The target, the DNA repair protein RadC from Bacteroidota, offers a largely helical surface where hydrophobic side chains lie among charged ones. A binder must cover the former without stranding the latter away from water or a polar partner. Here the binder is a 91-residue minibinder.

Target sequence: MKDLNNSVVAEIQISYKPAISDKPIIKTALDAYTIMRKYFNPDTIAYKEQLVIMYLNSLGRVIGVYGLSEGGTKFTIADIKIVFTIALNTASSAFIIAHNHPSGNLKPSQADIDLTSRLREAAKLMDMKLLDHLIISPFGREFFSFENDIL

Starting binder: SKSMIDQTAELAKGNDQFKLLLAILLVLSQDEKPYVEKVVEKLIEIAKKEGGTTKVTVTLKSNGVEVTMEVILTPKSLEALEIFLEYLKKQ

Computed backbone of the complex, before any changes:
Amino acid sequence: MKDLNNSVVAEIQISYKPAISDKPIIKTALDAYTIMRKYFNPDTIAYKEQLVIMYLNSLGRVIGVYGLSEGGTKFTIADIKIVFTIALNTASSAFIIAHNHPSGNLKPSQADIDLTSRLREAAKLMDMKLLDHLIISPFGREFFSFENDIL
Amino acid sequence: SKSMIDQTAELAKGNDQFKLLLAILLVLSQDEKPYVEKVVEKLIEIAKKEGGTTKVTVTLKSNGVEVTMEVILTPKSLEALEIFLEYLKKQ
Repeated sequence: MKDLNNSVVAEIQISYKPAISDKPIIKTALDAYTIMRKYFNPDTIAYKEQLVIMYLNSLGRVIGVYGLSEGGTKFTIADIKIVFTIALNTASSAFIIAHNHPSGNLKPSQADIDLTSRLREAAKLMDMKLLDHLIISPFGREFFSFENDIL
Repeated sequence: SKSMIDQTAELAKGNDQFKLLLAILLVLSQDEKPYVEKVVEKLIEIAKKEGGTTKVTVTLKSNGVEVTMEVILTPKSLEALEIFLEYLKKQ
């Protein structure tokens, strides 16, 4: 058997882009926003939720970005496996997640809070850190940072 | 003084597929706790029966999605699974 779950990979849009020619060091939430915003589909950012994950090395340098399939922030068990398999294969020590609110409302929902908590604990098991969770507006350059803004 | 997840993570160091399995089970446990507990209990049973290092194929199914992975269980894995199960039961 060449690959038992090859069809799962084909059903999941994998947008890990290792050809980020500029691999900046992330120091602030604005740094993270500036990079991660580019990975949201401009045709759907005001229409559908997307979730993007940015992987970092121990120096805070961007390694790559992975986008989950469109249609919300719910992780299937296949999504969780992919997210952390990428982390293992790239020797990442940290990650930042971002998702958009199509309405432009930046207030985190309870589901956003719960997702952040679950991923923080799972990161501990993977010997990694979840550094921040950003909520992105389709409009302008507005975002919410879980680490820096008041809920 | 370390949390149960921190203790589990320390015991899982160096065992990448086992760490991945635990991370999947932790996230899945939010919505399918009884299922996850049964999986962990079965893994503990296997680890105790084999007594040392063994390779296990684990298939997880949830909401029509299936993942399969091979995991190496060691004596440290058994310790980790016992702490992890205790953590899950306290949630």

The binder's second helix lies across the site, flanked by its first helix and two strands. All structures are computed, and each change in binding reflects a model's assessment of the interface, not a measurement. Every replacement is made in the binder, and each variant is compared with the reference, the best design so far.

## Variant 1: p.Leu20Phe

Leu20, in the second helix, rests against target Lys81 and Phe84. With phenylalanine, predicted binding is essentially unchanged, and leucine stays. The ring also reaches target Thr85 and Met126, but binder Asp16 and Lys19 lose contacts, which may cancel the gain.

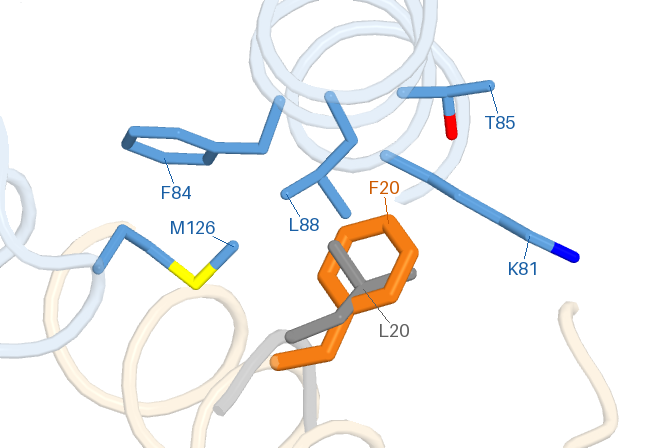
The p.Leu20Phe replacement beside target Lys81, Phe84, Thr85 and Met126, with the old side chain gray, the new one orange and target residues blue. Each close-up shows one of several predicted models, with close polar atoms joined by dashes; the description keeps to bonds found in a majority of the models.

## Variant 2: p.Gln30Asn

Further along that helix, Gln30 lies against target Arg118. The modelled interaction gets stronger, and this variant becomes the reference. Asparagine keeps the contact, and binder Leu26 now meets Arg118 too. The shorter amide may let the arginine settle closer to the helix.

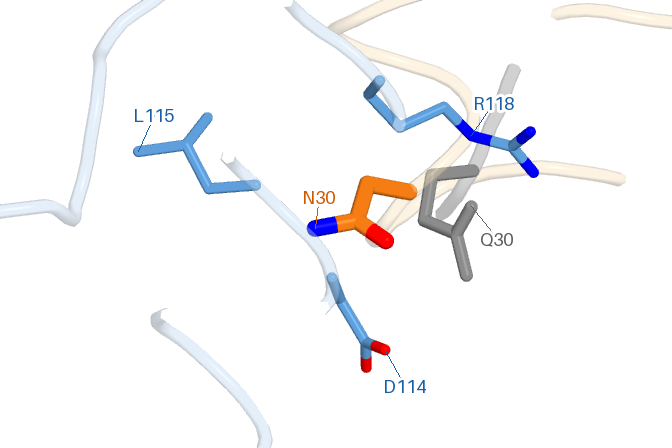
The p.Gln30Asn replacement near target Asp114, Leu115 and Arg118.

## Variant 3: p.Leu26Tyr

Leu26, also in the second helix, touches target Arg118, Glu121, Ala122 and Leu125. Computed binding goes down, so leucine is kept. Tyrosine's backbone forms a hydrogen bond to Arg118, but both this position and binder Thr8 lose contact with Leu125. A long, flat ring probably fits here less well than a branched aliphatic chain.

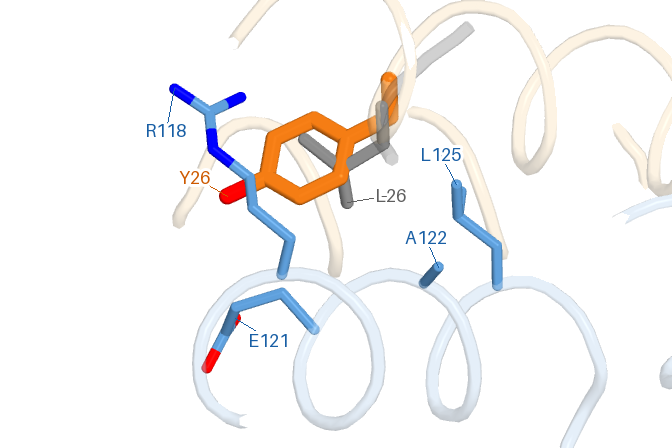
The p.Leu26Tyr replacement among target Arg118, Glu121, Ala122 and Leu125.

## Variant 4: p.Ser29Ala

Ser29, in the second helix, only grazes target Arg118. Alanine is predicted to be tolerated but is not adopted. Its contact is equally faint, suggesting that the hydroxyl contributes little in this reference.

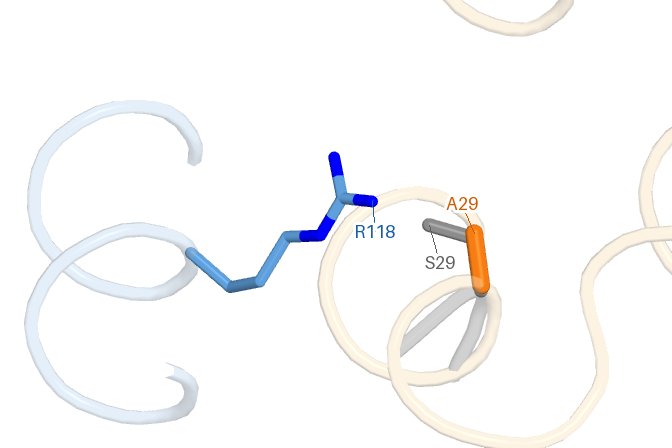
The p.Ser29Ala replacement near target Arg118.

## Variant 5: p.Val65Leu

Val65, on the second strand, contacts target Thr76 and Ile77. Predicted binding stays about level, and valine remains. Leucine holds Thr76 but lets go of Ile77, perhaps at little cost because other binder residues also cover that isoleucine.

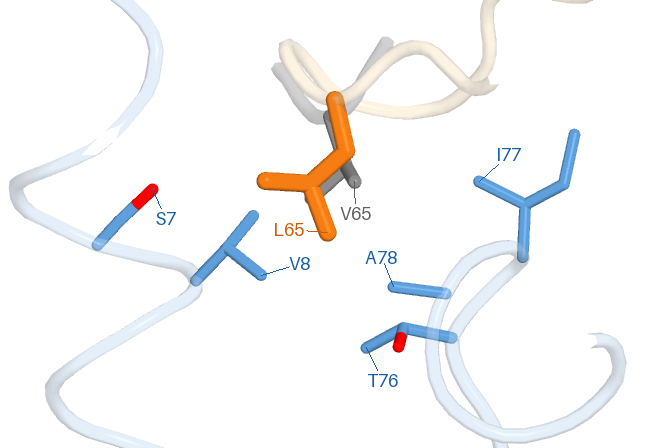
The p.Val65Leu replacement near target Thr76, Ile77 and Ala78.

## Variant 6: p.Leu20Trp

Tryptophan replaces the leucine that lies against target Lys81 and Phe84. The variant comes out far behind in the prediction and is dropped. The indole adds target Thr85, Leu88 and Met126, while binder Asp16 loses Leu88 and Val65 loses target Ile77. Since phenylalanine is accommodated, the larger double ring probably exceeds the available room.

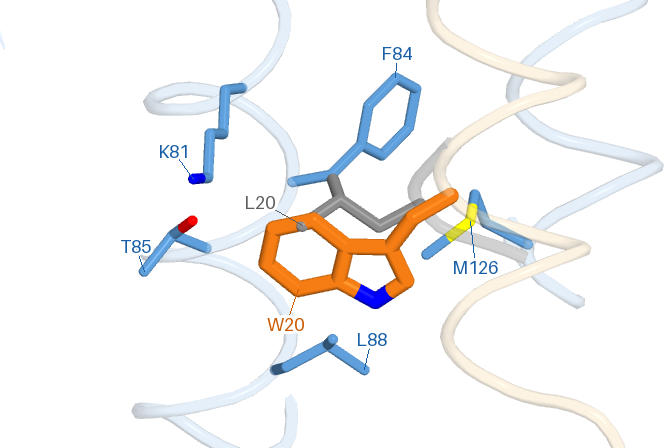
The p.Leu20Trp replacement among target Lys81, Phe84, Thr85, Leu88 and Met126.

## Variant 7: p.Ile5Ala + p.Leu28Phe

Ile5, in the first helix, meets target Glu121, Lys124 and Leu125, while Leu28, in the second, meets target Ile77. Predicted binding is reduced, and neither replacement is kept. Ala5 no longer reaches Glu121, and Phe28 still touches Ile77. Lost hydrophobic cover or added bulk could be responsible.

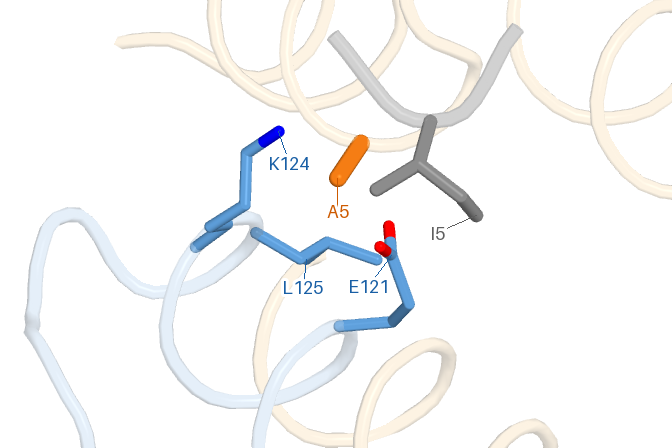
The p.Ile5Ala replacement beside target Glu121, Lys124 and Leu125.

## Variant 8: p.Val27Ala + p.Gln91Glu

Val27, in the second helix, sits against target Ile80, and the terminal Gln91 brushes target Arg118. The modelled interaction gets much weaker, and the pair is discarded. Ala27 scarcely reaches Ile80, and Glu91 finds no stable partner. Binder Ala23 and Ile24 also lose target Phe84 and Ile80, respectively. Loosened hydrophobic packing is plausible, though the glutamate's effect cannot be separated.

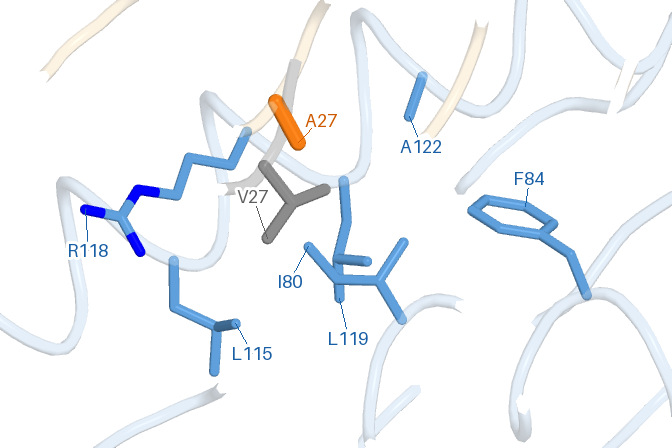
The p.Val27Ala replacement near target Ile80, Phe84 and Arg118.

## Variant 9: p.Lys19Arg + p.Ile24Thr

In the second helix, Lys19 forms a salt bridge with target Asp127, and Ile24 contacts target Ile80 and Lys81. The pair comes out ahead in the prediction and becomes the reference. Arg19 lies against target Met126 and donates a hydrogen bond to its backbone. Thr24 touches target Ile77 and Ile80, and binder Met69 now meets Lys81. The backbone bond may be a better anchor, or the smaller threonine may ease packing; neither replacement is tested alone.

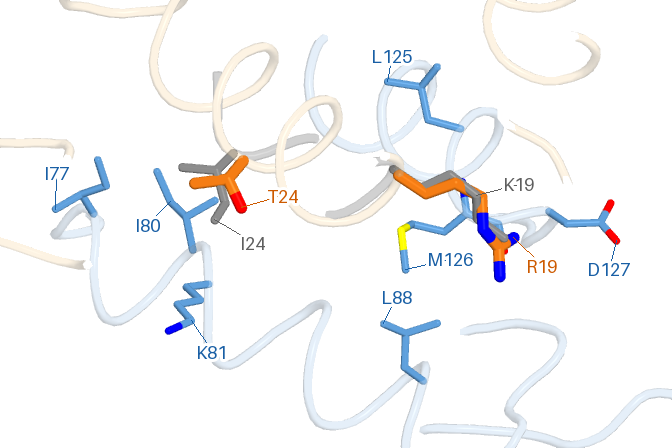
The p.Lys19Arg + p.Ile24Thr replacements with target Ile77, Ile80, Lys81, Met126 and Asp127.

## Variant 10: p.Ser29Arg

In the new reference, Ser29 forms a hydrogen bond with target Arg118. Arginine is predicted to be damaging, so serine stays. Arg29 hardly contacts Arg118, which also loses binder Leu26 and Gln91. Given the earlier tolerance of alanine, bulk or repulsion between positive charges seems likelier to matter than the missing hydroxyl.

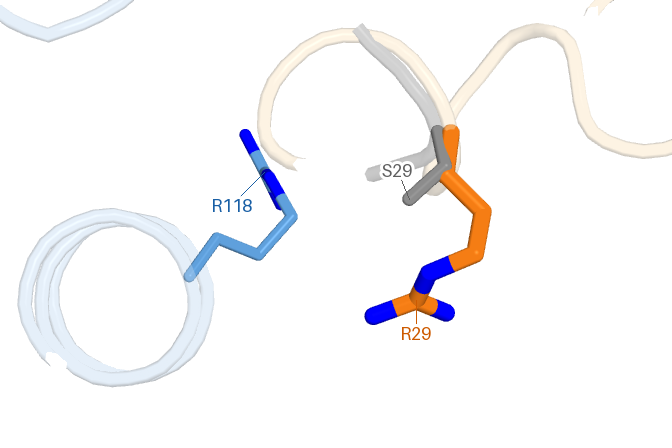
The p.Ser29Arg replacement near target Arg118.

## Variant 11: p.Leu20Met

Leu20 now contacts only target Phe84. With methionine, computed binding holds roughly steady, and the reference stands. Met20 extends to target Thr85 and Leu88. Its flexible chain presumably adapts to the space, but the extra reach brings no clear benefit.

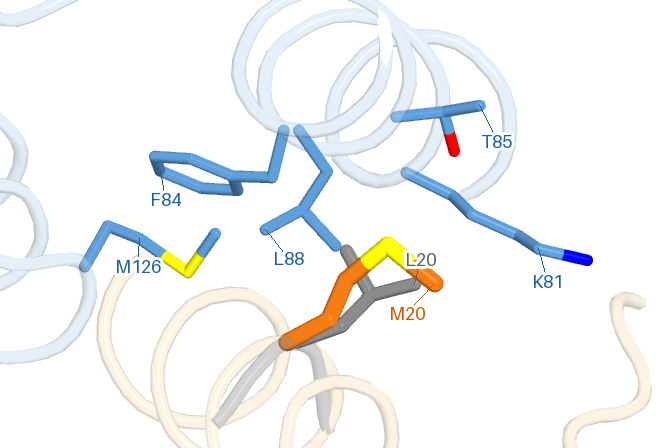
The p.Leu20Met replacement beside target Phe84, Thr85 and Leu88.

## Variant 12: p.Ala9Trp

Ala9, in the first helix, faces and touches target Leu125. Computed binding goes down sharply, and alanine is retained. Tryptophan contacts Leu125 and target Asp127, but binder Leu26 loses Leu125 and Val65 loses target Thr76. The large ring probably acts as a wedge where a methyl group allows close approach.

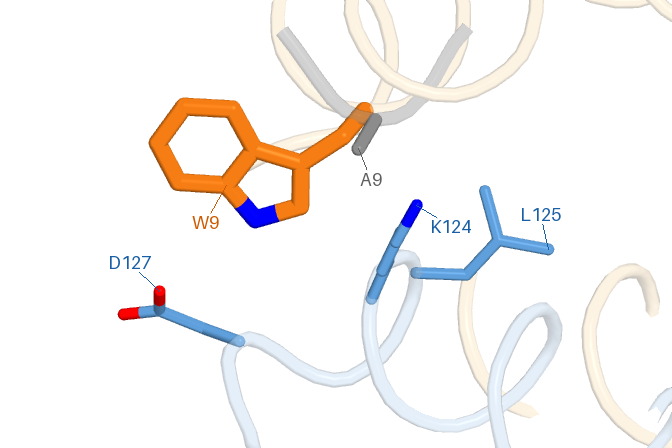
The p.Ala9Trp replacement near target Lys124, Leu125 and Asp127.

## Variant 13: p.Phe84Tyr

The binder's own Phe84, in its fourth helix, has only marginal contact with target Leu125. Predicted binding is effectively unchanged, so the replacement is left out. Tyrosine remains just as peripheral, which likely explains why its hydroxyl matters little.

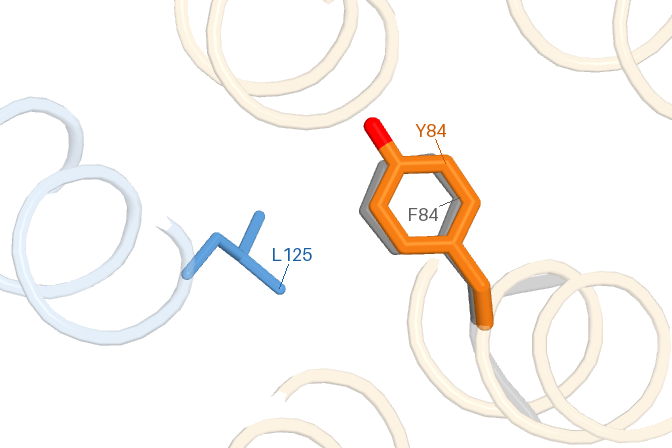
The binder's p.Phe84Tyr replacement near target Leu125.

## Variant 14: p.Gln17Asn + p.Leu26Phe

Gln17, in the second helix, makes no lasting target contact, whereas Leu26 touches target Arg118, Glu121, Ala122 and Leu125. Predicted binding is greatly reduced, and both replacements are set aside. Asn17 stays clear of the target, while Phe26 and binder Thr8 lose Leu125. The resemblance to tyrosine at position 26 implicates the ring, although asparagine could also unsettle the helix.

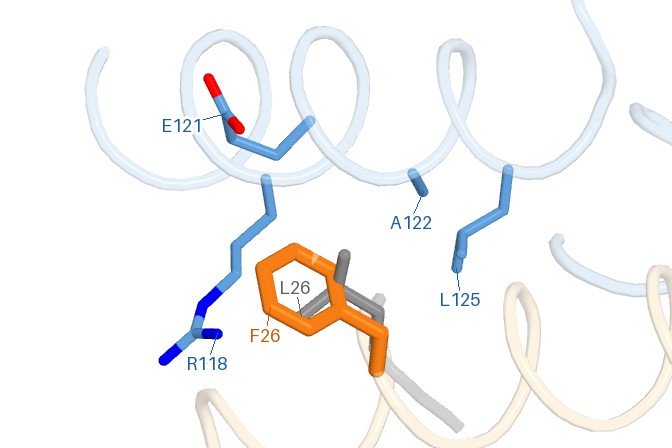
The p.Leu26Phe replacement among target Arg118, Glu121, Ala122 and Leu125.

## Variant 15: p.Arg19Trp + p.Val27Tyr

Arg19 bonds to the backbone of target Met126, and Val27 nestles against target Ile80 and Phe84. The pair falls far behind in the prediction and is not kept. Trp19 spreads over target Leu88, Leu125, Met126 and Asp127 without the original hydrogen bond. Tyr27 reaches target Phe75, Ile80, Leu115 and Arg118, while binder Leu26 loses Arg118 and target Ala122. Either ring, or both, may shift the helix from its seat.

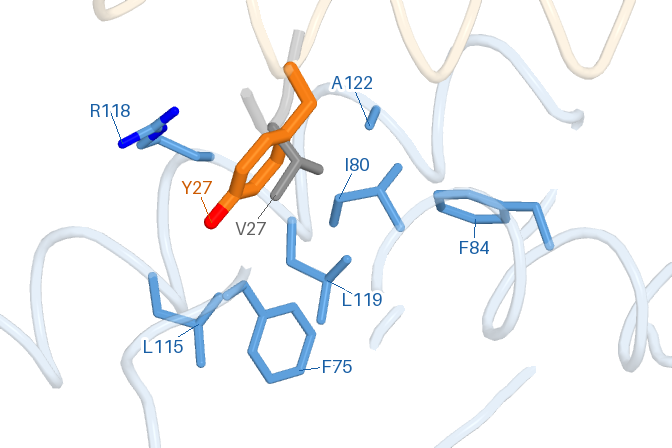
The p.Val27Tyr replacement among target Phe75, Ile80, Phe84, Leu115 and Arg118.

## Variant 16: p.Ile5Phe + p.Arg19Glu

Ile5 covers target Glu121, Lys124 and Leu125, and Arg19 engages target Met126. The modelled interaction weakens markedly, leaving the reference in place. Phe5 keeps the same partners, although binder Thr8 loses Leu125. Glu19 only skims the target: a carboxylate cannot donate arginine's hydrogen bond and may be repelled by target Asp127. This could explain the loss, but the phenylalanine may contribute.

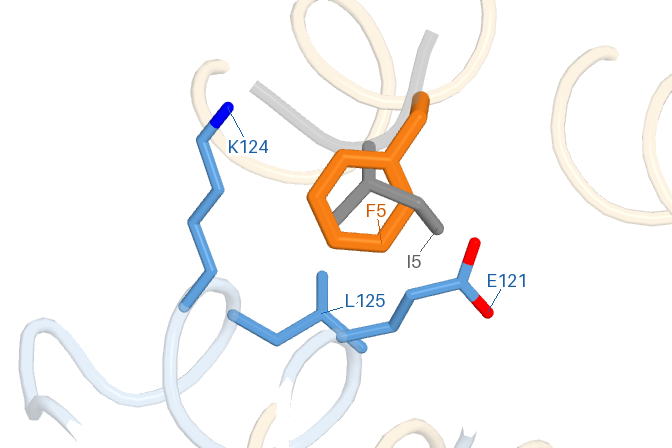
The p.Ile5Phe replacement beside target Glu121, Lys124 and Leu125.

## Variant 17: p.Ala9Trp + p.Leu26Tyr

Ala9 and Leu26 both touch target Leu125, with Leu26 also meeting target Arg118, Glu121 and Ala122. The combination is predicted to be severely damaging and is dropped. Trp9 touches Leu125 and forms a hydrogen bond to Glu121, but binder Ile5, Thr8 and Tyr26 all lose Leu125. Binder Asp6 also comes near the like-charged Glu121. Each ring is unfavorable alone in the prediction, and together they appear to displace the first helix.

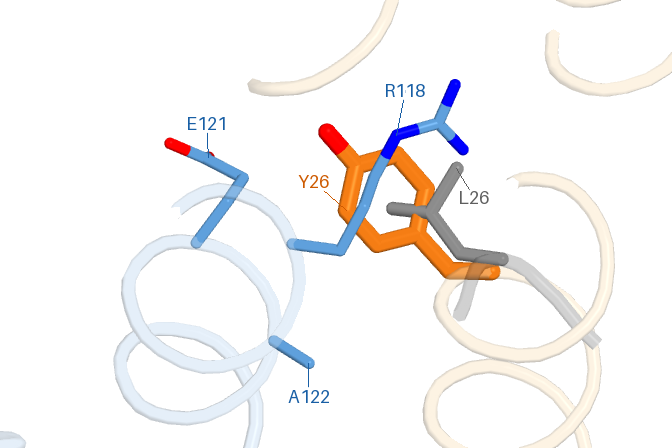
The p.Leu26Tyr replacement near target Arg118, Glu121 and Ala122, with the old binder laid onto the new pose.

## Variant 18: p.Gln91Asn

Gln91, at the binder's C terminus, forms a hydrogen bond with target Arg118. Computed binding is about the same, and glutamine stays. Asn91 bonds to Arg118 through its backbone, suggesting that side-chain length matters little here.

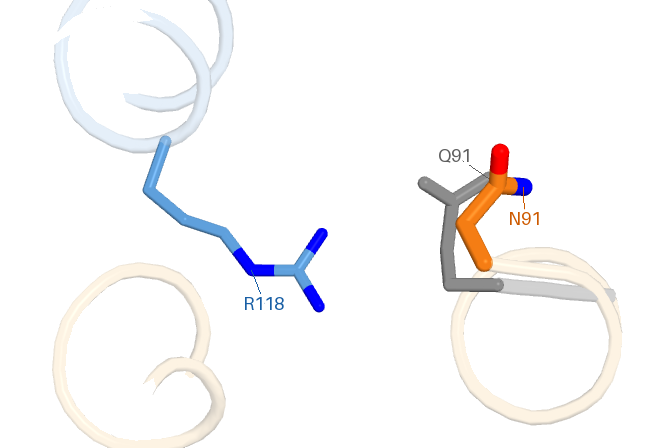
The p.Gln91Asn replacement near target Arg118.

## What the target wants

The best design is variant 9, which carries p.Lys19Arg + p.Ile24Thr + p.Gln30Asn. Its interface is confidently modelled, and its predicted binding is improved over the start.

Final binder: SKSMIDQTAELAKGNDQFRLLLATLLVLSNDEKPYVEKVVEKLIEIAKKEGGTTKVTVTLKSNGVEVTMEVILTPKSLEALEIFLEYLKKQ

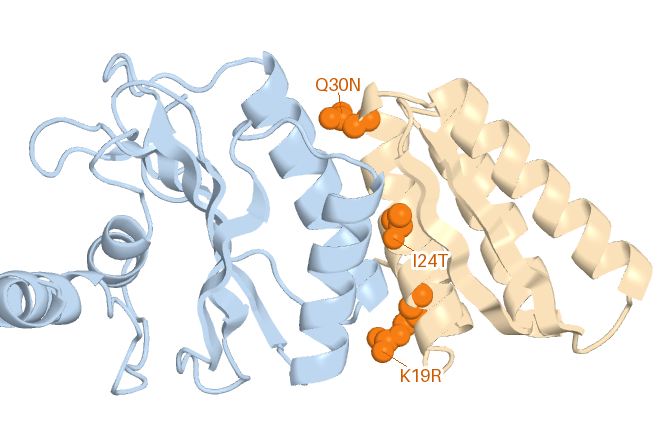
The whole final complex, with the target pale blue, the binder pale orange and side chains that differ from the start as orange spheres.

The predictions favor compact side chains over the target's hydrophobic residues. Binder Ile5, Thr8, Ala9 and Leu26 surround target Leu125, and position 9 does better small and position 26 aliphatic. Binder Leu20, Ala23, Thr24 and Val27 cover target Ile80 and Phe84, while Leu28 and the strands enclose target Ile77. Position 20 accepts leucine, methionine or phenylalanine. Valine appears well sized at position 27, though its alternatives are tested only in pairs.

At the polar edges, the predictions favor the short amide of Asn30 and a small residue at position 29 beside target Arg118. They also favor Arg19, bonded to the backbone of target Met126, in combination with Thr24. Binder positions 65, 84 and 91 tolerate conservative replacements.

The choices to avoid are tryptophan at positions 9 and 20, an aromatic ring at 26, arginine at 29 and probably a negative charge at 19. In these models, a larger side chain often wins contacts of its own at the expense of its neighbors' fit.